Tuning a minibinder against a HicB antitoxin

The surface this binder covers belongs to a HicB family antitoxin from a type II toxin-antitoxin system of Companilactobacillus. It combines strands and a helix bearing hydrophobic and polar side chains with loops rich in acidic residues. The binder is a helical protein of 84 residues. All structures and outcomes here are computed, so experiments might show something different.

Target sequence: MSANLNVKREHNLLIYPIIISKFTDDGEYFVATSPNIPGMVTQGDTMADAAYWSIDAISTMIEDEDYPKPVDPSNWELNDNQIIVYVPVDMSKWIQNNSHLVNETITIPEYINALAIENGIDVSQIATQALIKELGLE

Starting binder sequence: SRQEEIVEALSDLIEELIEEYEDSDDKIRRALQKRLKIFQSLAAGGEPGPQVLKPMAESLKEYASEEQKEILEEILEEIEEMIQ

Predicted structure:
Amino acid sequence: MSANLNVKREHNLLIYPIIISKFTDDGEYFVATSPNIPGMVTQGDTMADAAYWSIDAISTMIEDEDYPKPVDPSNWELNDNQIIVYVPVDMSKWIQNNSHLVNETITIPEYINALAIENGIDVSQIATQALIKELGLE
Amino acid sequence: SRQEEIVEALSDLIEELIEEYEDSDDKIRRALQKRLKIFQSLAAGGEPGPQVLKPMAESLKEYASEEQKEILEEILEEIEEMIQ
């Protein structure tokens, strides 16, 4: 049986509305926030940067809870310096890249281990890639 | 710089709050840890502007003691001076 890391797989690619606000009080910069995700805030030198860094900020805020439903932002009141941007977030990829590392002990043939060392092979990286493929998390 | 001092003060406060909630509701501790991660990422990317510092500081009020709220209000006053 495959491990059950695929709970909520149908909800792991999400899209959230955010507000990007342009400011000039410390040079020009852009701030991303979202009423949909209280506490999410990030900054970028461009609108694109702010939207891009919002992916990590959103993922950080929601990674350990039931994912909030995207709300309809049509009734959000915006100032002249603000726009709404929709940000896609891949939580499966986020979890893979940001999980806490654990140590596992494996038993492999001695000659294979010796060859891996001789060729500079990172056994942990290989094992991780193989497990990701077997679990269908590519 | 003035932003660097505020970043350090907010970082110290968040770490203090995490420690104070270490034995409490896991949900509050996790919320504070998330804010610390976001704040550290902002600081690593450059000098955060006052319009980012403001919502970060305000988000800590609900976890803060009365003494910590006074610190936050002093920080918020300084941030507002940079905005005007």

Each trial mutates the working design, meaning the best design so far, and is compared with it.

The first trial is Q51F, in the binder's third helix. Q51 lies against target F23 and Y29 and hydrogen bonds to D25 and the Y29 backbone. What Q51F produces is much weaker predicted binding. Phenylalanine touches target F23 and D25, but the hydrogen bonds and the contact with Y29 disappear, as do some polar links elsewhere. Despite its aromatic neighbors, this site probably needs a polar side chain.

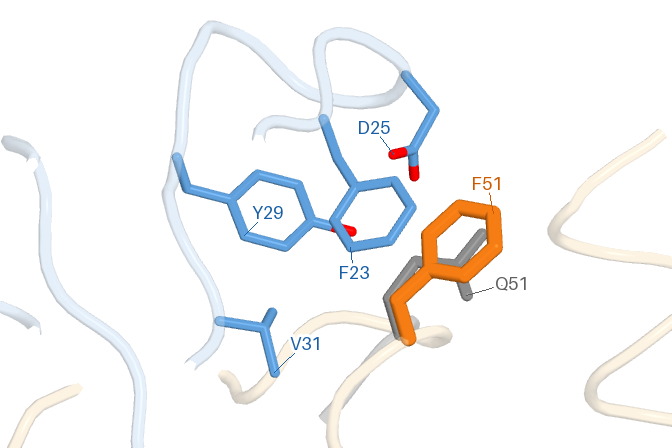
Q51F near target F23, D25, Y29 and V31, with the old side chain gray, the new one orange and target residues blue. These views use one predicted model apiece and draw its polar contacts as dashes; only those that persist from model to model count as bonds in the text.

Trial 2 combines R30E, G49A, V52E and M82R. Binder R30 forms a salt bridge with target D64, the G49 backbone bonds to Q43, V52 rests on V31, V41 and Q43, and M82 grazes D25. The binder bearing these mutations is predicted to stick about as well as the working design. E30 and R82 have no lasting partner, A49 meets target Y29, and E52 retains only Q43. New bonds from binder K34 and R35 to the target backbone may offset the losses.

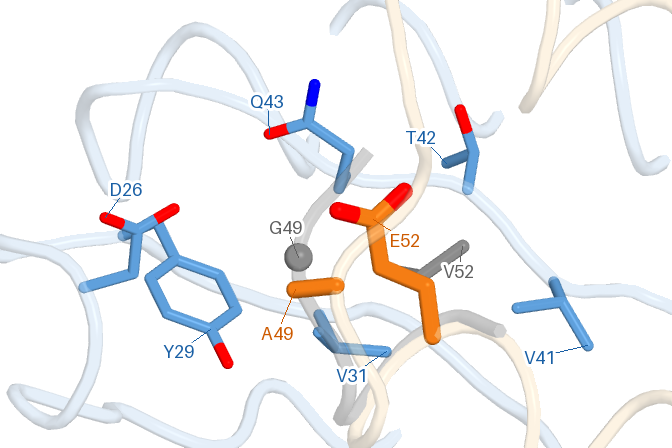
V52E and G49A among target Y29, V31, V41 and Q43.

Trial 3 makes I83N in the fourth helix, where isoleucine only brushes target D25. The predicted effect on binding is neutral. Asparagine sits more closely against D25, but this peripheral contact seems to matter little.

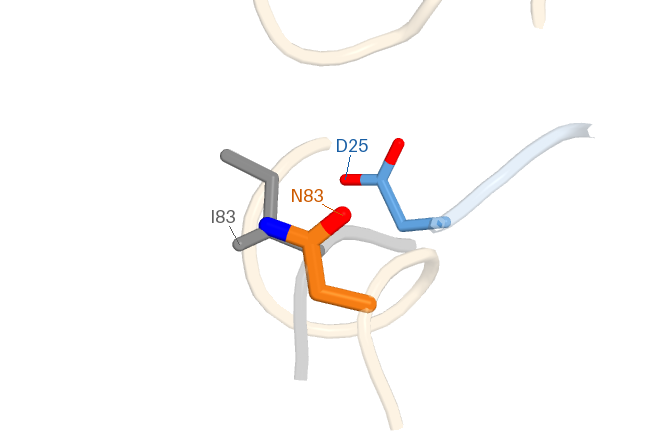
I83N beside target D25.

Trial 4 tests E5K at a first-helix position with no persistent target contact. The E5K variant is computed to bind much like the working design. Lysine also finds no partner, which probably explains why the charge reversal goes unnoticed.

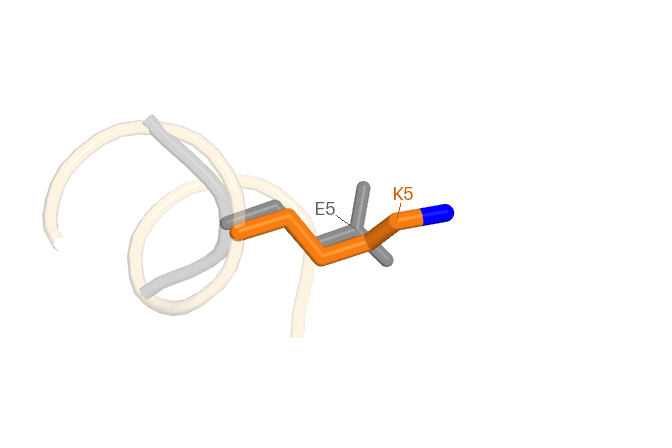
E5K, with no target residue close enough to draw.

Trial 5 is Q51N, shortening the glutamine that touches target F23 and Y29 and bonds to D25 and the Y29 backbone. For Q51N, the predicted binding verdict is favorable. Asparagine preserves these interactions and adds a hydrogen bond to Y29. The shorter amide apparently fits a polar network that phenylalanine cannot join. Q51N enters the working design.

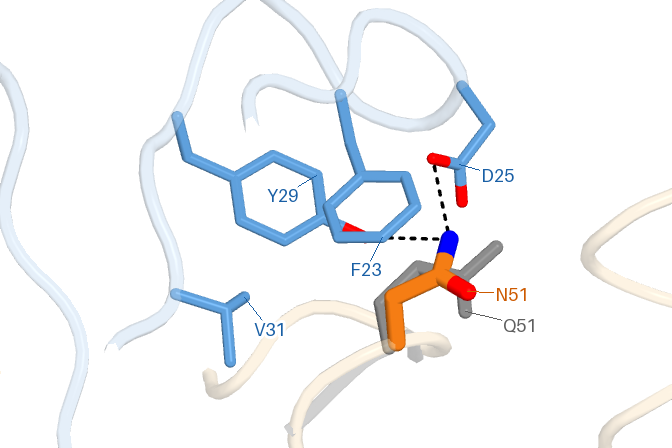
Q51N amid target F23, D25, Y29 and V31.

Trial 6 pairs E47Y and P48V in the loop before the third helix, where both original residues skim target Q43. The prediction is a large loss of affinity. Y47 bonds to target D26 and, through its backbone, to Q43, while V48 remains marginal. Elsewhere, binder Q3 loses D26, and K34 loses T60 and the E63 backbone while regaining D64. Removing proline may loosen the loop, but neither mutation is tested alone.

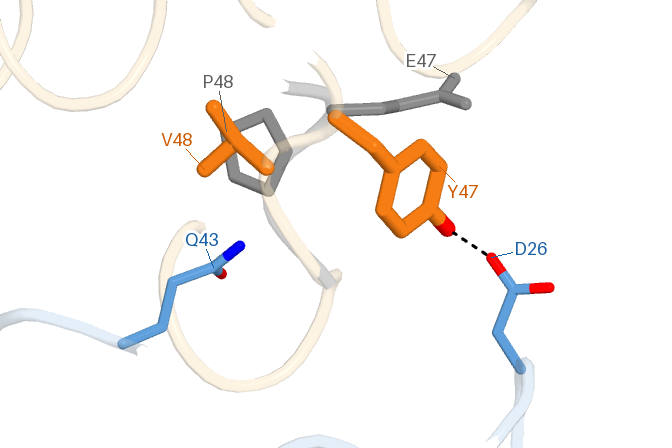
E47Y and P48V near target D26 and Q43.

Trial 7 introduces I38L in the second helix, where isoleucine nestles against target V41, A57, T60 and M61. I38L leaves predicted binding essentially unaltered. Leucine keeps only V41 and A57, suggesting that this hydrophobic patch accepts some variation in shape.

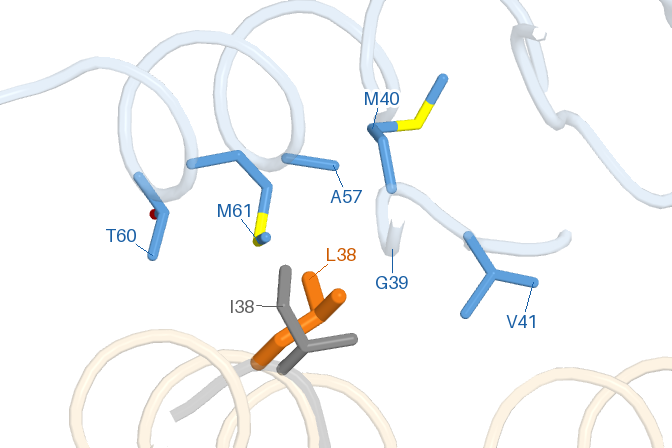
I38L facing target V41, A57, T60 and M61.

Trial 8 makes K34Y on the same helix. K34 lies along target T60, M61 and E63, bonds to the M61 and E63 backbones, and pairs with E65. The binder bearing K34Y is predicted to stick far worse than the working design. Its placement on the target is too uncertain to describe new contacts. A bulky ring may fit poorly where a slender side chain donates hydrogen bonds to the end of the target helix.

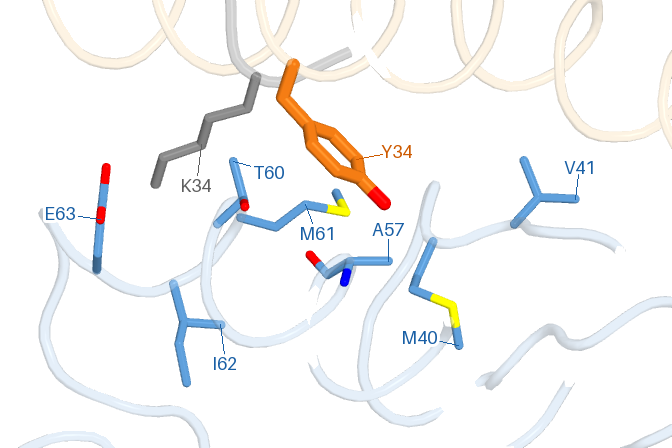
K34Y near target T60, M61, I62 and E63.

Trial 9 combines S41T and G49K. Binder S41 has no regular partner, and G49 offers only a backbone bond to target Q43. The predicted effect on binding is positive. T41 stays out of contact, while K49 keeps the Q43 bond, lies against target D26, Y29 and Q43, and engages D26 through a salt bridge and a bond to its backbone. Filling the space beside the acidic loop plausibly helps, although the mutations are not separated. Both are carried forward.

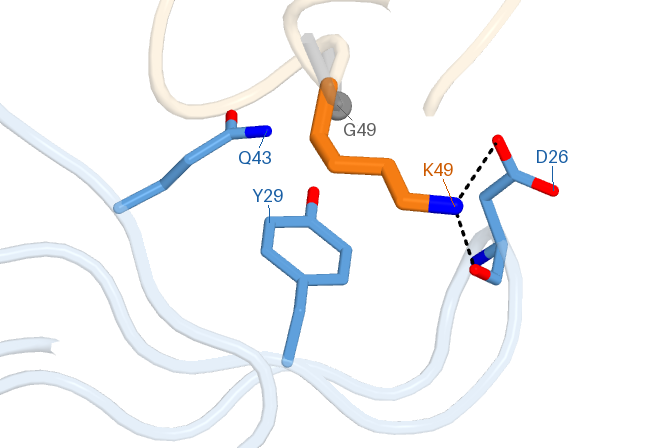
G49K beside target D26, Y29 and Q43.

Trial 10 brings together R30Q, K34E, R35L and I83P. Binder K34 holds the target stretch from T60 to E65, whereas R30 grazes D64 and E65, R35 grazes P38, G39 and M61, and I83 grazes D25. This variant is a far weaker predicted binder than the working design. E34 retains only M61 and brings a negative charge close to target E65. Q30 and P83 make faint contact, and L35 has no steady partner. Repulsion and lost hydrogen bonds at position 34 are likely culprits, though the other mutations may contribute.

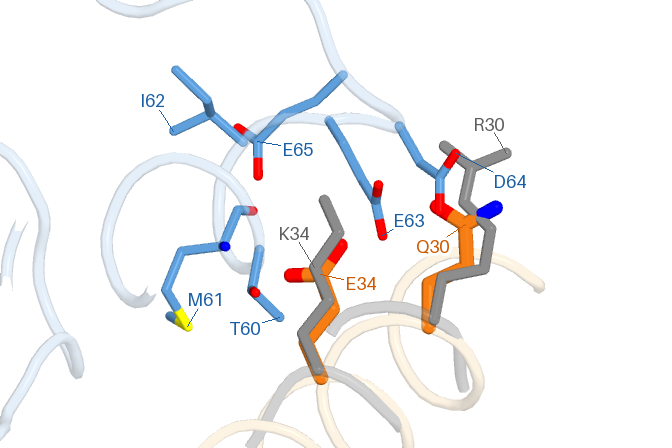
K34E and R30Q near target M61, E63, D64 and E65.

Trial 11 pairs R35E with K49R. Binder R35 lightly touches target P38, G39 and M61, while K49 engages D26, Y29 and Q43. Here the predicted verdict is unfavorable. E35 remains peripheral. R49 forms salt bridges with target D26 and D45, but loses the bond to the D26 backbone and the packing against Q43. Either a poorer fit at 49 or added negative charge near an acidic target could be responsible.

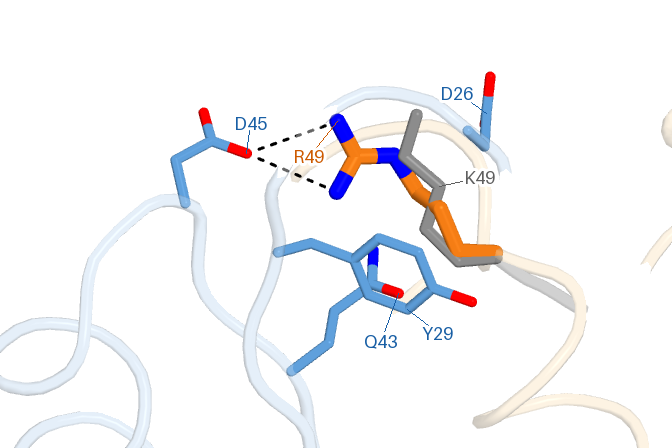
K49R among target D26, Y29, Q43 and D45.

Trial 12 makes G45R, E47R, P55T and K61M. Binder G45 and K61 lack stable contacts, the E47 backbone bonds to target Q43, and P55 rests on V41. The prediction is a gain of affinity. R45, on the second helix, lies against target W53 and bonds to T42 and the Q43 backbone. R47 adds a salt bridge with D26, T55 keeps V41, and binder M61 stays clear. The arginines seem well matched to this surface, but no single mutation can claim the gain. All four join the working design.

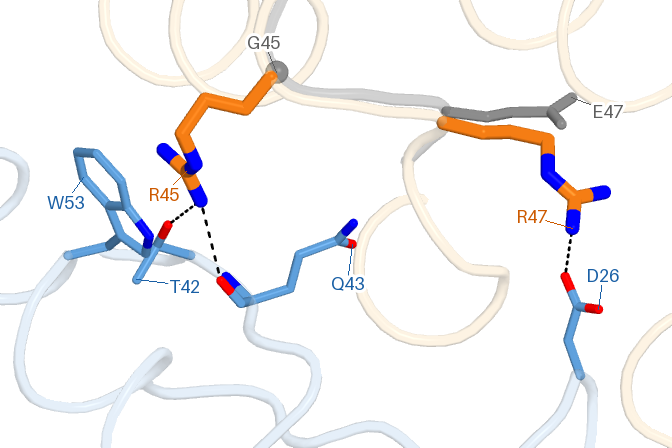
G45R and E47R near target D26, T42, Q43 and W53.

Trial 13 tests R35Q and R47S. Binder R35 skims target P38, G39 and M61, and R47 pairs with D26 while its backbone bonds to Q43. These mutations produce about the same predicted binding. Q35 settles against G39 and M61, and S47 keeps only the backbone bond. The salt bridge is apparently dispensable, unless Q35 compensates.

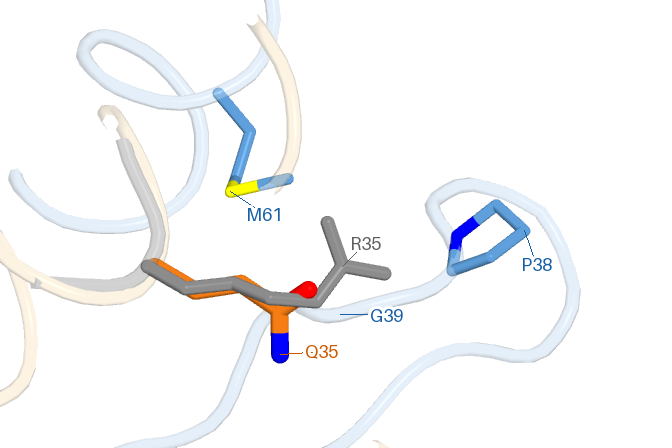
R35Q beside target P38, G39 and M61.

Trial 14 combines K34N and K37T. Binder K34 bonds to the target M61 and E63 backbones and pairs with E65, while neighboring K37 touches T60 and pairs with E63. The binder bearing both is expected to stick as well as the working design. The salt bridges vanish, but N34 still touches M61 and bonds to its backbone, and T37 retains T60. Set beside tyrosine and glutamate, this suggests that position 34 needs a slim hydrogen bond donor more than a positive charge.

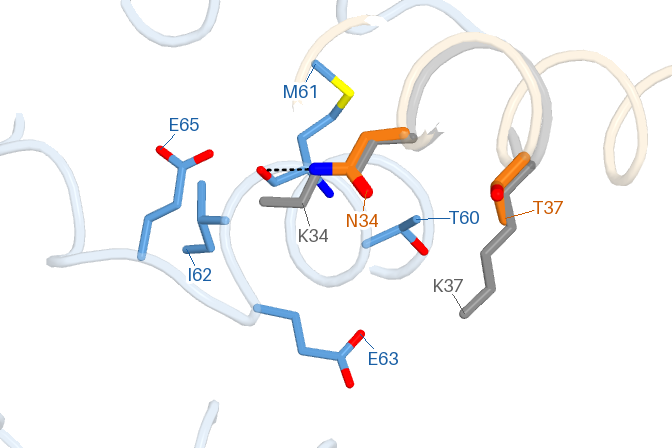
K34N and K37T near target T60, M61, E63 and E65.

Trial 15 makes L42T and I83N. Binder L42, in the second helix, leans on target T42 and Q43, and I83 now rests on D25. The computed effect on binding is neutral. The new threonine keeps Q43 and bonds to target T42, while N83 bonds to D25. These exposed hydrogen bonds may do little more than replace bonds to water.

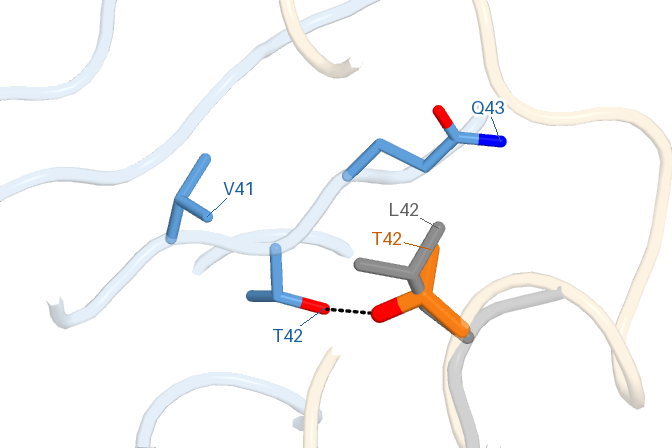
L42T facing target V41, T42 and Q43.

Trial 16 combines L42T, R45Y, R47K and M82L. Binder L42 touches target T42 and Q43, R45 engages those two and W53, R47 links to D26 and Q43, and M82 brushes D25. The variant is no different from the working design in predicted binding. The threonine retains Q43, Y45 disengages, K47 keeps only its backbone bond, and L82 remains marginal. The contacts do not explain why so many losses are tolerated.

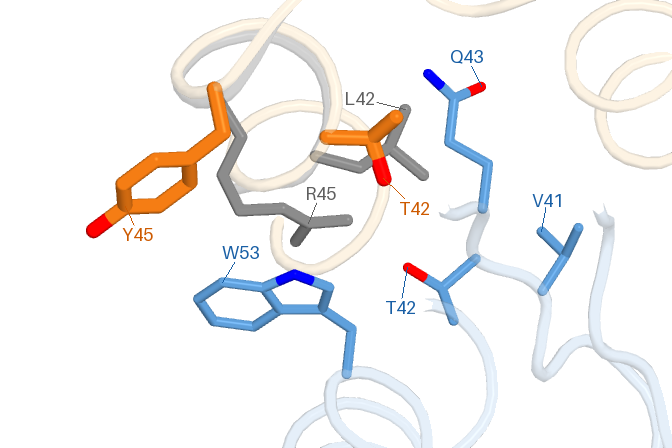
L42T and R45Y near target T42, Q43 and W53.

Trial 17 isolates R45Y, replacing the arginine that lies on target W53 and bonds to T42 and Q43. The predicted verdict is neutral. Tyrosine holds no lasting contact, so the arginine's interactions appear unnecessary in this design.

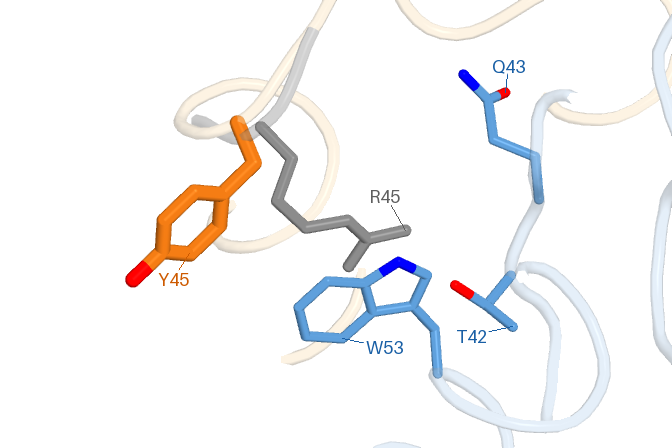
R45Y near target T42, Q43 and W53.

Trial 18 pairs R35A and I83V. Binder R35 glances off target P38, G39 and M61, and I83 meets D25. The prediction is no appreciable change in affinity. A35 leaves the interface and V83 keeps D25, consistent with neither position needing a large side chain.

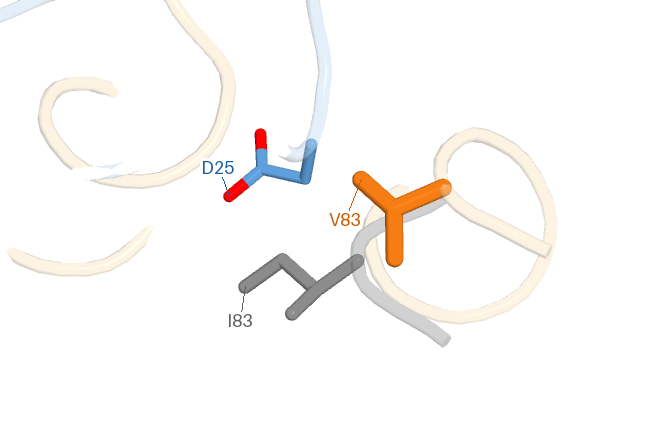
I83V beside target D25.

Trial 19 tests Q3L and K49Y. Binder Q3 hydrogen bonds to target D26, and K49 forms a salt bridge with D26 while lying against Y29 and Q43. Predicted binding is about unchanged. L3 only brushes D26. Y49 loses the salt bridge but still covers D26, Y29 and Q43, keeps its backbone bond to Q43, and bonds to D45. Lysine and tyrosine share a packing against Q43 that arginine lacks, so fit may matter more than charge here.

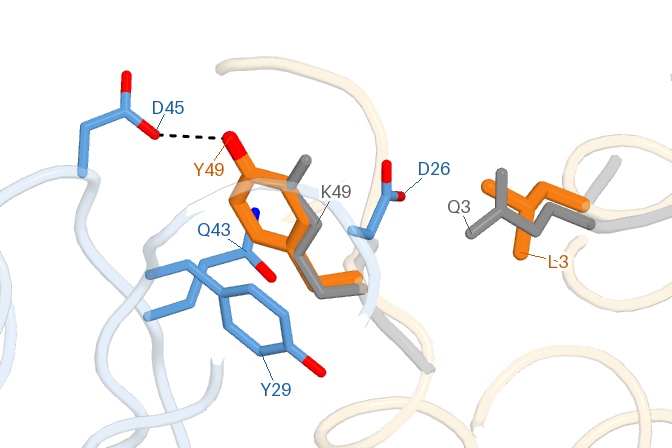
K49Y and Q3L near target D26, Y29, Q43 and D45.

The best design overall comes from trial 12 and carries S41T, G45R, E47R, G49K, Q51N, P55T and K61M. Its interface is confidently modelled, and its predicted binding is far better than that of the starting binder.

Final binder sequence: SRQEEIVEALSDLIEELIEEYEDSDDKIRRALQKRLKIFQTLAARGRPKPNVLKTMAESLMEYASEEQKEILEEILEEIEEMIQ

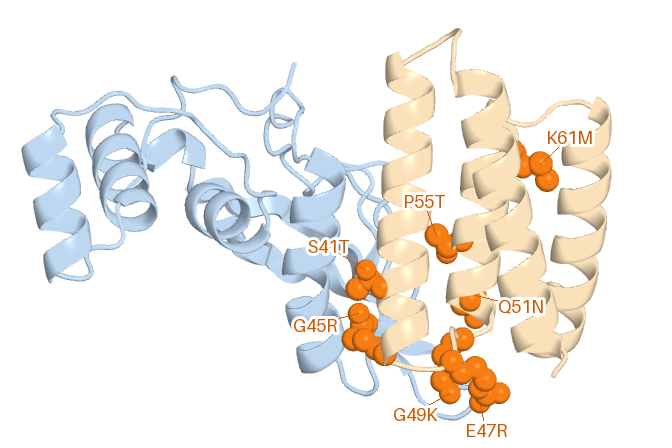
The final complex, with the target pale blue, the binder pale orange and side chains that differ from the start as orange spheres.

The predictions favor a binder that holds both acidic loops of this target and covers the hydrophobic surface between them. Binder position 51 does best with a short amide that bonds to target D25 and Y29. Position 49 suits a side chain spanning target D26, Y29 and Q43, such as lysine or tyrosine. Position 34 favors a slim donor, lysine or asparagine, that reaches the target M61 backbone. In between, an aliphatic residue at binder position 38 covers the patch around target A57, while positions 42, 52 and 55 lie along the V41 to Q43 stretch and tolerate some polarity. The arginines at 45 and 47 appear replaceable, and positions 5, 82 and 83 are generally permissive.

The predictions argue most clearly against phenylalanine at 51 and tyrosine at 34. Less certainly, because they come only in combinations, they disfavor acidic residues at 34 or 35, arginine at 49, and replacing P48 alongside a bulky residue at 47.